Scientist: The target is a STAS domain protein from Desulfuromonadia: MSGLTIERKHGGDSGERYVLGVGGDLTIPFAGEFRGALLEALDQAGSVEVDVSGVSAVDITGLQLLCSAHRAACTRQKGFFLTGRDNPVFAESVGLAGFERHVGCSRDVGKNCIWIGGDE

The starting binder is a nanobody, numbered sequentially along its chain: QVQLQESGGGLVQAGGSLRLSCAVSGSISRNHLMDWYRQAPGKQRELVASLTNYGGTNYADSVKGRFTITRDNAKNTVYLQMNSLKPEDTAVYYCHAIDYGGFRRRGPVEYWGQGTQVTVSS

Here is the predicted structure of the unmutated complex.
Amino acid sequence: MSGLTIERKHGGDSGERYVLGVGGDLTIPFAGEFRGALLEALDQAGSVEVDVSGVSAVDITGLQLLCSAHRAACTRQKGFFLTGRDNPVFAESVGLAGFERHVGCSRDVGKNCIWIGGDE
Amino acid sequence: QVQLQESGGGLVQAGGSLRLSCAVSGSISRNHLMDWYRQAPGKQRELVASLTNYGGTNYADSVKGRFTITRDNAKNTVYLQMNSLKPEDTAVYYCHAIDYGGFRRRGPVEYWGQGTQVTVSS
Repeated sequence: MSGLTIERKHGGDSGERYVLGVGGDLTIPFAGEFRGALLEALDQAGSVEVDVSGVSAVDITGLQLLCSAHRAACTRQKGFFLTGRDNPVFAESVGLAGFERHVGCSRDVGKNCIWIGGDE
Repeated sequence: QVQLQESGGGLVQAGGSLRLSCAVSGSISRNHLMDWYRQAPGKQRELVASLTNYGGTNYADSVKGRFTITRDNAKNTVYLQMNSLKPEDTAVYYCHAIDYGGFRRRGPVEYWGQGTQVTVSS
């Protein structure tokens, strides 16, 4: 049985950060549910953190939803951050999709694209 | 290594103004949050103002309209302009950062400054 799991938490002393714990299948069959969760989080807080440490499968649709959410956050001047990116399943999928090879995103003001590597 | 150095604290009369500075040294990624916190004696530390990497701001209700957080990227410095100060604003003010890093970096890293005392007298 595969599926997407989403855990919703608040971080920070004042609950300023909204944390989405994402597990399971971050793939096209669950895209609508994931998109809804991302939009809800962006509506509720000034900063959204998405923890992908529990993701067991991800496809290009899942990756594109993260990119779209990041762009929406940027437009709304909200923080949007990924954690758990060292998850080997997630990291391998990002690499295979070619996202790590992006040097700046043309839509990412200030070159804050979430897919830019470069730090250890 | 990122270091945060606050300055600008001091004694001021009620109704006065101060500007706190937080100089950021070292290599902080573009993917970060900058905050000001304060802690009065016997109280829990509280968020005062937050600045996102895209320029969004958020303020505690107690300081809205009186305090302004800004950034000077050329000086790598974040400011807290504090106007219409009240005795209730007396506290140690801390600069705080959460650096989420680039894509391959593990977990966020938090940095705290040493704090600067602000005392507002009647």

Where do they meet?

Colleague: Around the target's strand residues R17, E49, F81 and T83, and the neighboring loops, including K78, R85 and D86. All three CDRs and some of the framework take part. Every structure and binding outcome here is a prediction from a modeled interface, not a measurement. We compare each mutant with the parent sequence, meaning the best design so far.

Scientist: What does F103I do in the binder's CDR3?

Colleague: It is predicted to be harmless. Phenylalanine lies against the target's R85, F90, V94, E100, W115 and G117. Isoleucine gives up F90, W115 and the backbone hydrogen bonds to R85 and I116, which suggests these add little overall. The parent sequence stays.

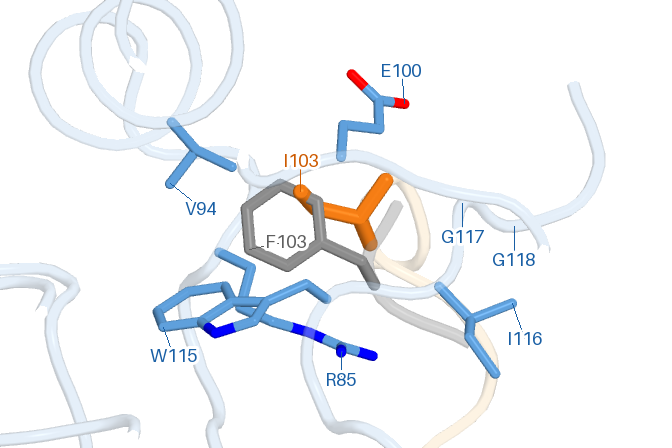
F103I near target R85, V94 and W115, with the old side chain gray, the new one orange and target residues blue. Here and below, any dashes link polar atoms that lie close in one sampled model; the text follows the consensus of the predictions, so the two can differ.

Scientist: And removing that side chain with F103G?

Colleague: That is predicted to improve binding. The side-chain packing disappears, as does binder R106's salt bridge with target D86, but G103 forms backbone-to-backbone hydrogen bonds with target G84 and R85. Glycine's flexibility probably lets CDR3 settle along the target's main chain. This mutant becomes the parent sequence.

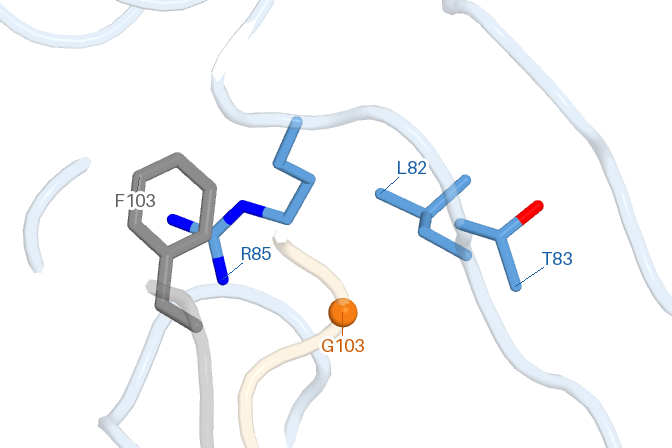
F103G near target L82, T83 and R85, with the old binder laid onto the new pose.

Scientist: What about Y54V in CDR2?

Colleague: This replacement is expected to help. Tyrosine hydrogen-bonds to target H70 and touches C74 and N112, whereas valine rests against Q77 and K78. Binder R45 also loses a salt bridge with target D13. A compact side chain may simply fit better beside that target loop. V54 is carried forward.

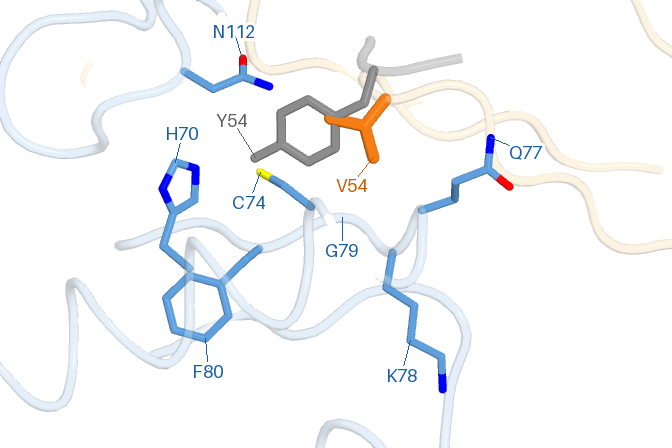
Y54V among target H70, C74, Q77, K78 and N112.

Scientist: Suppose we combine H32N and L33I in CDR1 with R106K in CDR3.

Colleague: Together they are predicted to be harmless, with no clear gain. Either residue at 32 only grazes target F81. I33 keeps target R17 and F81 but leaves S47, and K106 preserves the backbone hydrogen bond to target T83. Binder Y100 gains a hydrogen bond to R17, while binder T52 loses its contacts with target Q77 and K78. These changes may cancel, and none of the replacements is kept.

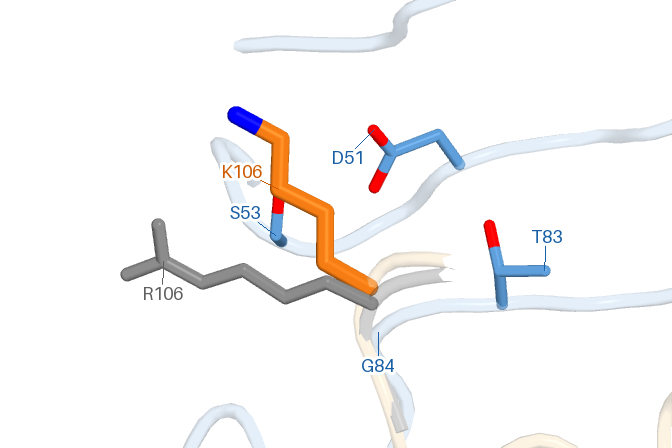
R106K beside target D51, S53, T83 and G84.

Scientist: How does T52N fare in CDR2?

Colleague: Predicted binding is about the same. Asparagine keeps the hydrogen bond to the backbone of target Q77 and adds one to that of G46. However, it no longer touches K78, and binder G56 loses its backbone bond with Q77. It looks like an even trade, and the parent sequence stands.

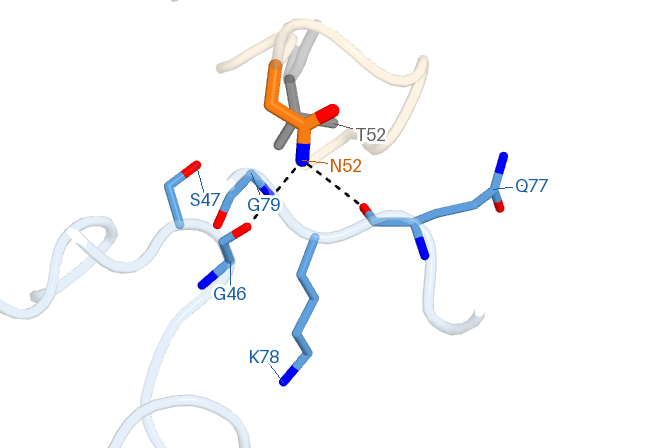
T52N beside target G46, Q77, K78 and G79.

Scientist: And L33I alone?

Colleague: It is predicted to be harmless, so it isn't adopted here. Isoleucine, like leucine, offers a hydrophobic surface to target R17 and F81. Contact with target S47 goes, and binder Y100 again picks up a hydrogen bond to R17.

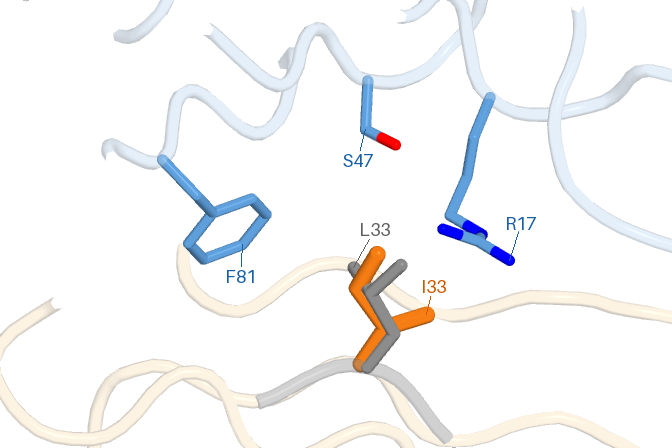
L33I against target R17, S47 and F81.

Scientist: What happens with Y100F in CDR3?

Colleague: It is predicted to impair binding. The ring still lies against target E49 and F81, and now R17, but without the hydroxyl it cannot hydrogen-bond to E49. Contact with target T83 also goes, and binder I98 leaves R17. Binder R30 gains contacts with target K111, apparently too little to compensate. The hydroxyl seems to matter on this partly charged surface, so tyrosine stays.

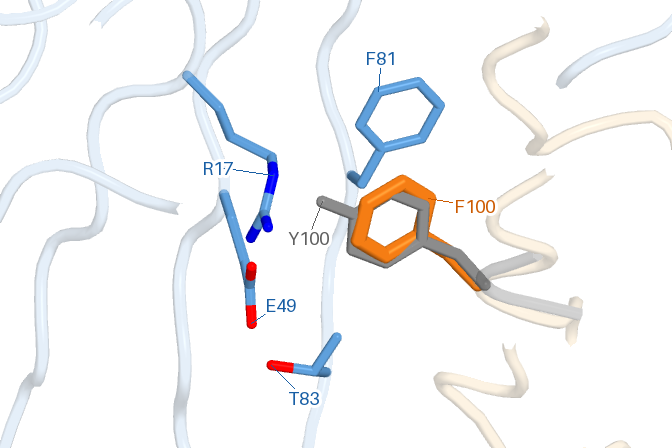
Y100F over target R17, E49, F81 and T83.

Scientist: What if L33I, T52N and R106K come together?

Colleague: The combination is predicted to be helpful and becomes the parent sequence. I33 sits on target R17 and F81, N52 bonds to the backbone of target G46 and Q77, and K106 adds packing on target S53 while keeping its bond to T83. Binder Y100 gains the bond to R17, and binder G56 loses its bond to Q77. Neither L33I nor T52N showed a gain alone, and R106K is not isolated here, so no single replacement gets the credit.

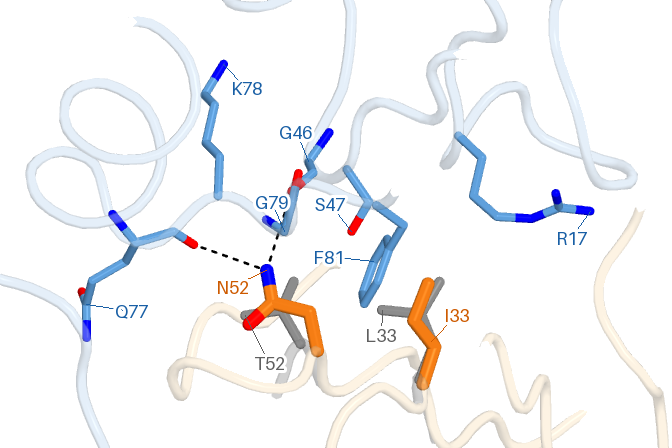
T52N and L33I with target R17, G46, Q77, G79 and F81.

Scientist: What about reversing a CDR3 charge with R105E?

Colleague: That is expected to hurt, and it is not kept. Arginine's backbone hydrogen-bonds with target G84. Glutamate loses that bond and brings a negative charge close to target D86, where repulsion is likely. Binder G103 also lets go of G84, and framework residues Y37 and L47 lose contact with target D13 and S14.

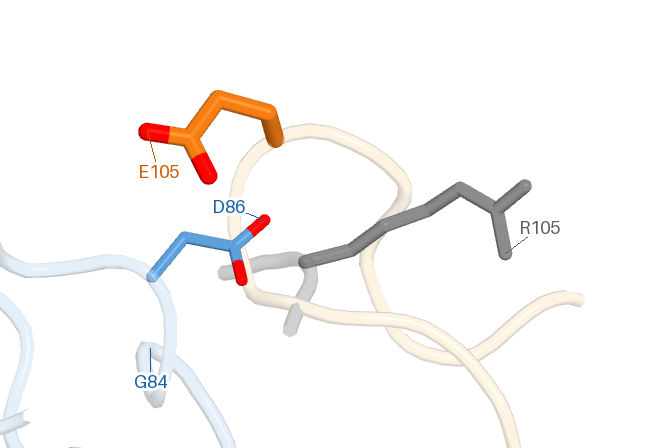
R105E near target G84 and D86.

Scientist: And G103N?

Colleague: The replacement is predicted to be harmful. Asparagine finds no lasting contact where glycine bonded to target G84 and R85. Its binder neighbors R104 and R105 lose their backbone bonds with target G84 through D86 too. This supports the idea that the loop's close approach depends on glycine, which stays.

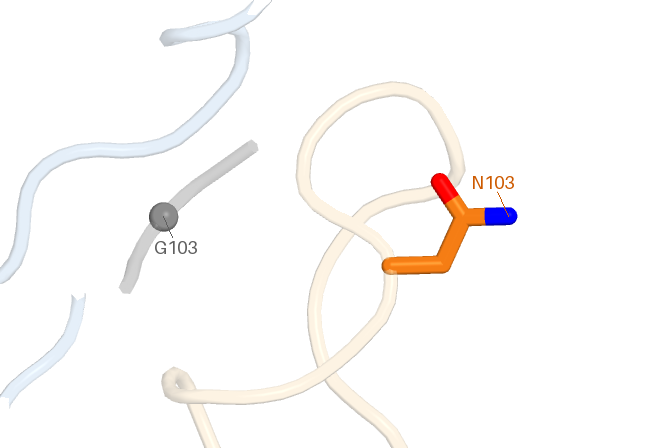
G103N, with the old binder laid onto the new pose and no target residue near enough to draw.

Scientist: What does N31L do in CDR1?

Colleague: It is predicted to impair binding. Asparagine leans on target F81, but leucine, although more hydrophobic, makes no stable contact, and the nanobody shifts. Binder H32 now touches target F81 and N112, and binder N53 bonds to target D108. Meanwhile binder N52 leaves target G79, and binder G102 and G103 lose bonds to R85 and G84, respectively. N31 may help hold the pose, and it remains.

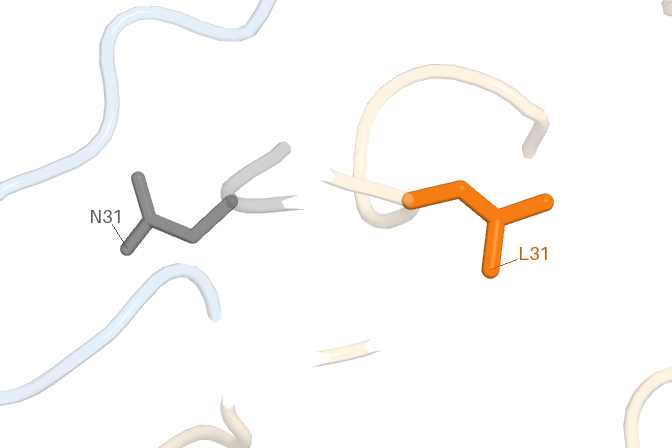
N31L, with the old binder laid onto the new pose and no target residue within drawing range.

Scientist: How about an uncharged residue at 105, with R105T?

Colleague: This mutant is expected to hurt binding as well. Threonine only brushes target G84, R85 and D86, and the backbone bond with G84 is gone. Binder G101 gains a bond to R85, but binder Y100, G102 and G103 lose theirs to R17, R85 and G84, respectively. Repulsion therefore cannot explain both results at this position. Arginine may support the loop's shape, and it is retained.

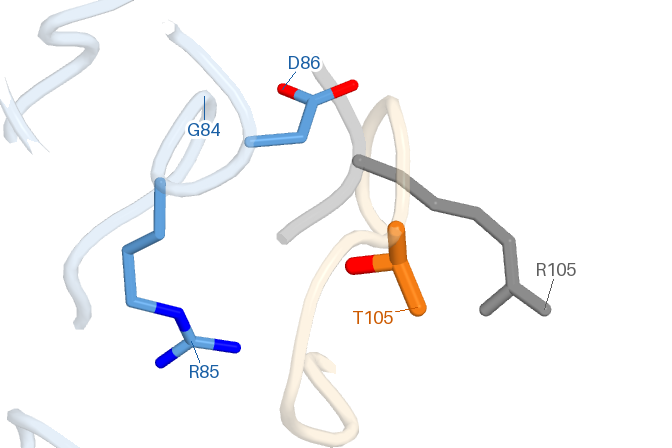
R105T next to target G84, R85 and D86.

Scientist: What if we restore arginine with K106R?

Colleague: That is predicted to be harmless. Arginine keeps the contacts with target S53 and T83, and adds a salt bridge with D51 and a hydrogen bond to S53. Extra polar contacts need not bring a net gain, perhaps because the groups must shed water to form them. The parent sequence keeps lysine.

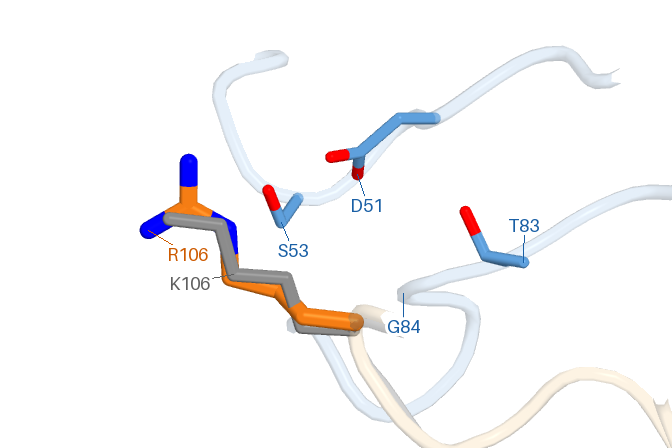
K106R alongside target D51, S53 and T83.

Scientist: And N53T in CDR2?

Colleague: It is predicted to be harmful, so N53 stays. Both asparagine and threonine rest on target F81, and the contacts do not explain the difference.

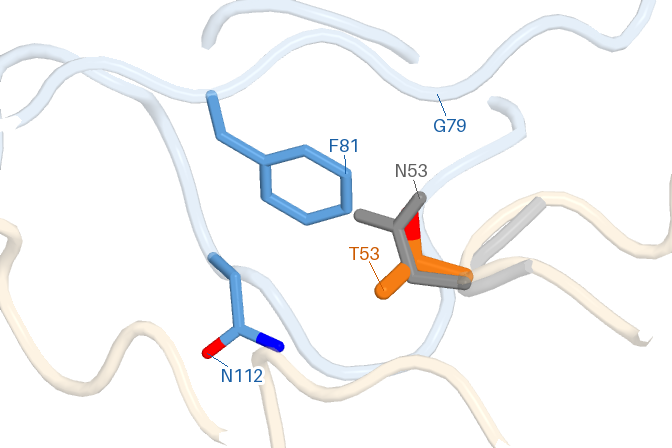
N53T near target G79, F81 and N112.

Scientist: What does R104G do in CDR3?

Colleague: Binding is predicted to be impaired. Arginine forms a salt bridge with target D119 and pairs its backbone with R85 and D86, whereas glycine hardly reaches the target. Binder G102 and G103 lose bonds to R85 and G84, respectively, and binder L47 leaves target S14. Losing the charge and loosening the loop could both contribute. R104 is kept.

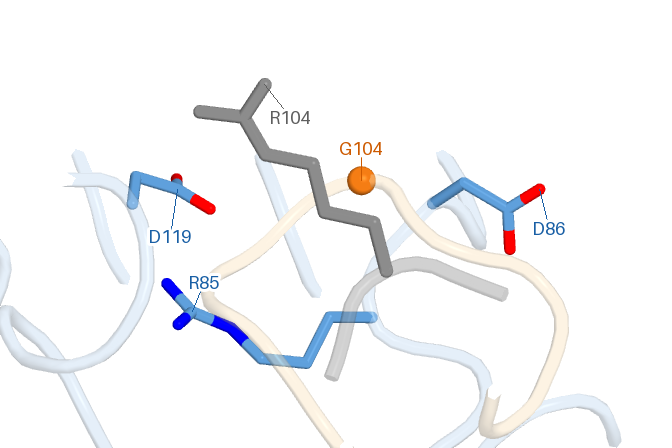
R104G beside target R85, D86 and D119.

Scientist: What about Y100L?

Colleague: It is predicted to be very harmful, and the parent sequence stands. Leucine touches target R17 and F81 but loses tyrosine's hydrogen bonds to R17 and E49 and its packing on E49 and T83. Binder I33 and I98 also leave R17, and binder G102 loses its bond to R85. Given the milder loss with phenylalanine, both the ring and the hydroxyl appear to count.

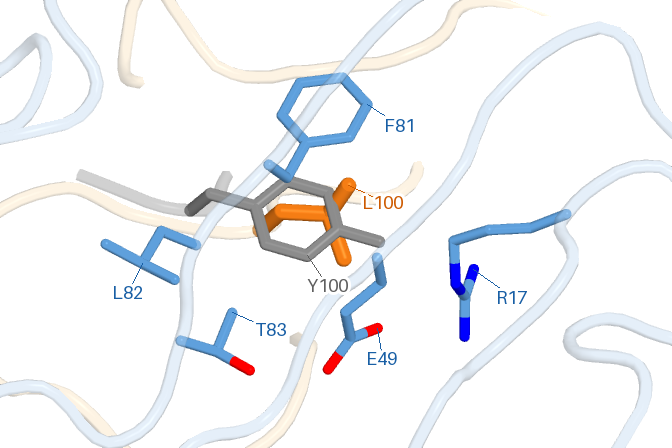
Y100L over target R17, E49, F81 and T83.

Scientist: And H32N, N52T and G103F together?

Colleague: They are expected to hurt badly, and none is kept. N32 still just skims target F81, and T52 lacks the bonds to the backbone of target G46 and Q77. F103 returns to the target patch around F90, V94 and W115, and the pose moves. Binder R104 loses its backbone pairing with R85 and D86, while binder Y100 trades its bond to R17 for a backbone bond to R85. The earlier results at 103 make G103F a suspect, but this mutant cannot separate the replacements.

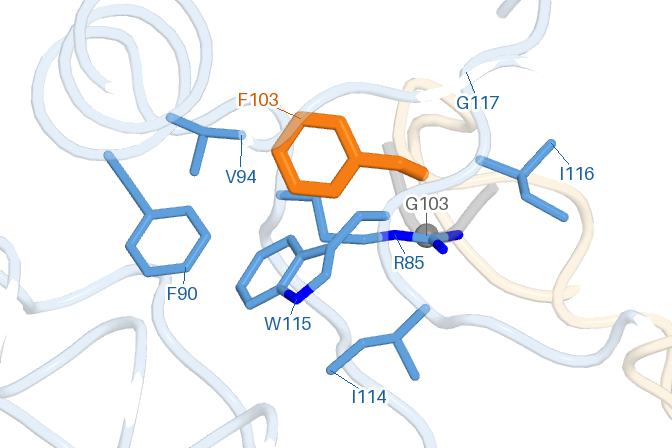
G103F near target R85, F90, V94 and W115, with the old binder laid onto the new pose.

Scientist: Which design comes out best overall?

Colleague: The one carrying L33I, T52N, Y54V, F103G and R106K. It is predicted to bind far better than the start, and its interface is modeled with confidence. Its sequence is: QVQLQESGGGLVQAGGSLRLSCAVSGSISRNHIMDWYRQAPGKQRELVASLNNVGGTNYADSVKGRFTITRDNAKNTVYLQMNSLKPEDTAVYYCHAIDYGGGRRKGPVEYWGQGTQVTVSS

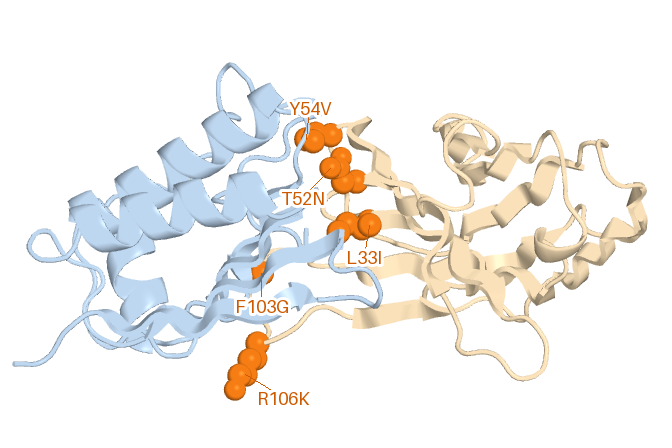
The whole final complex, with the target pale blue, the binder pale orange and side chains that differ from the start as orange spheres.

Scientist: So what does this target want from a binder?

Colleague: The predictions favor tyrosine at binder position 100, with its ring on target F81 and T83 and hydrogen bonds to R17 and E49. They also favor a CDR3 that pairs its backbone with target G84 through D86, using glycine at 103 and arginines at 104 and 105, with R104 reaching target D119. Lysine or arginine suits 106.

In the other binder loops, they favor asparagines at 31 and 53 and an aliphatic residue at 33, all against target F81, and a compact valine at 54 beside target Q77 and K78. N52 can bond to the target's backbone, although its predicted benefit appears only in combination.

They disfavor losing the ring or hydroxyl at 100, putting a side chain back at 103, stripping the one at 104, and placing an acid at 105 near target D86. Above all, avoid replacements that pull CDR3 off the target's backbone, even if they offer new packing elsewhere.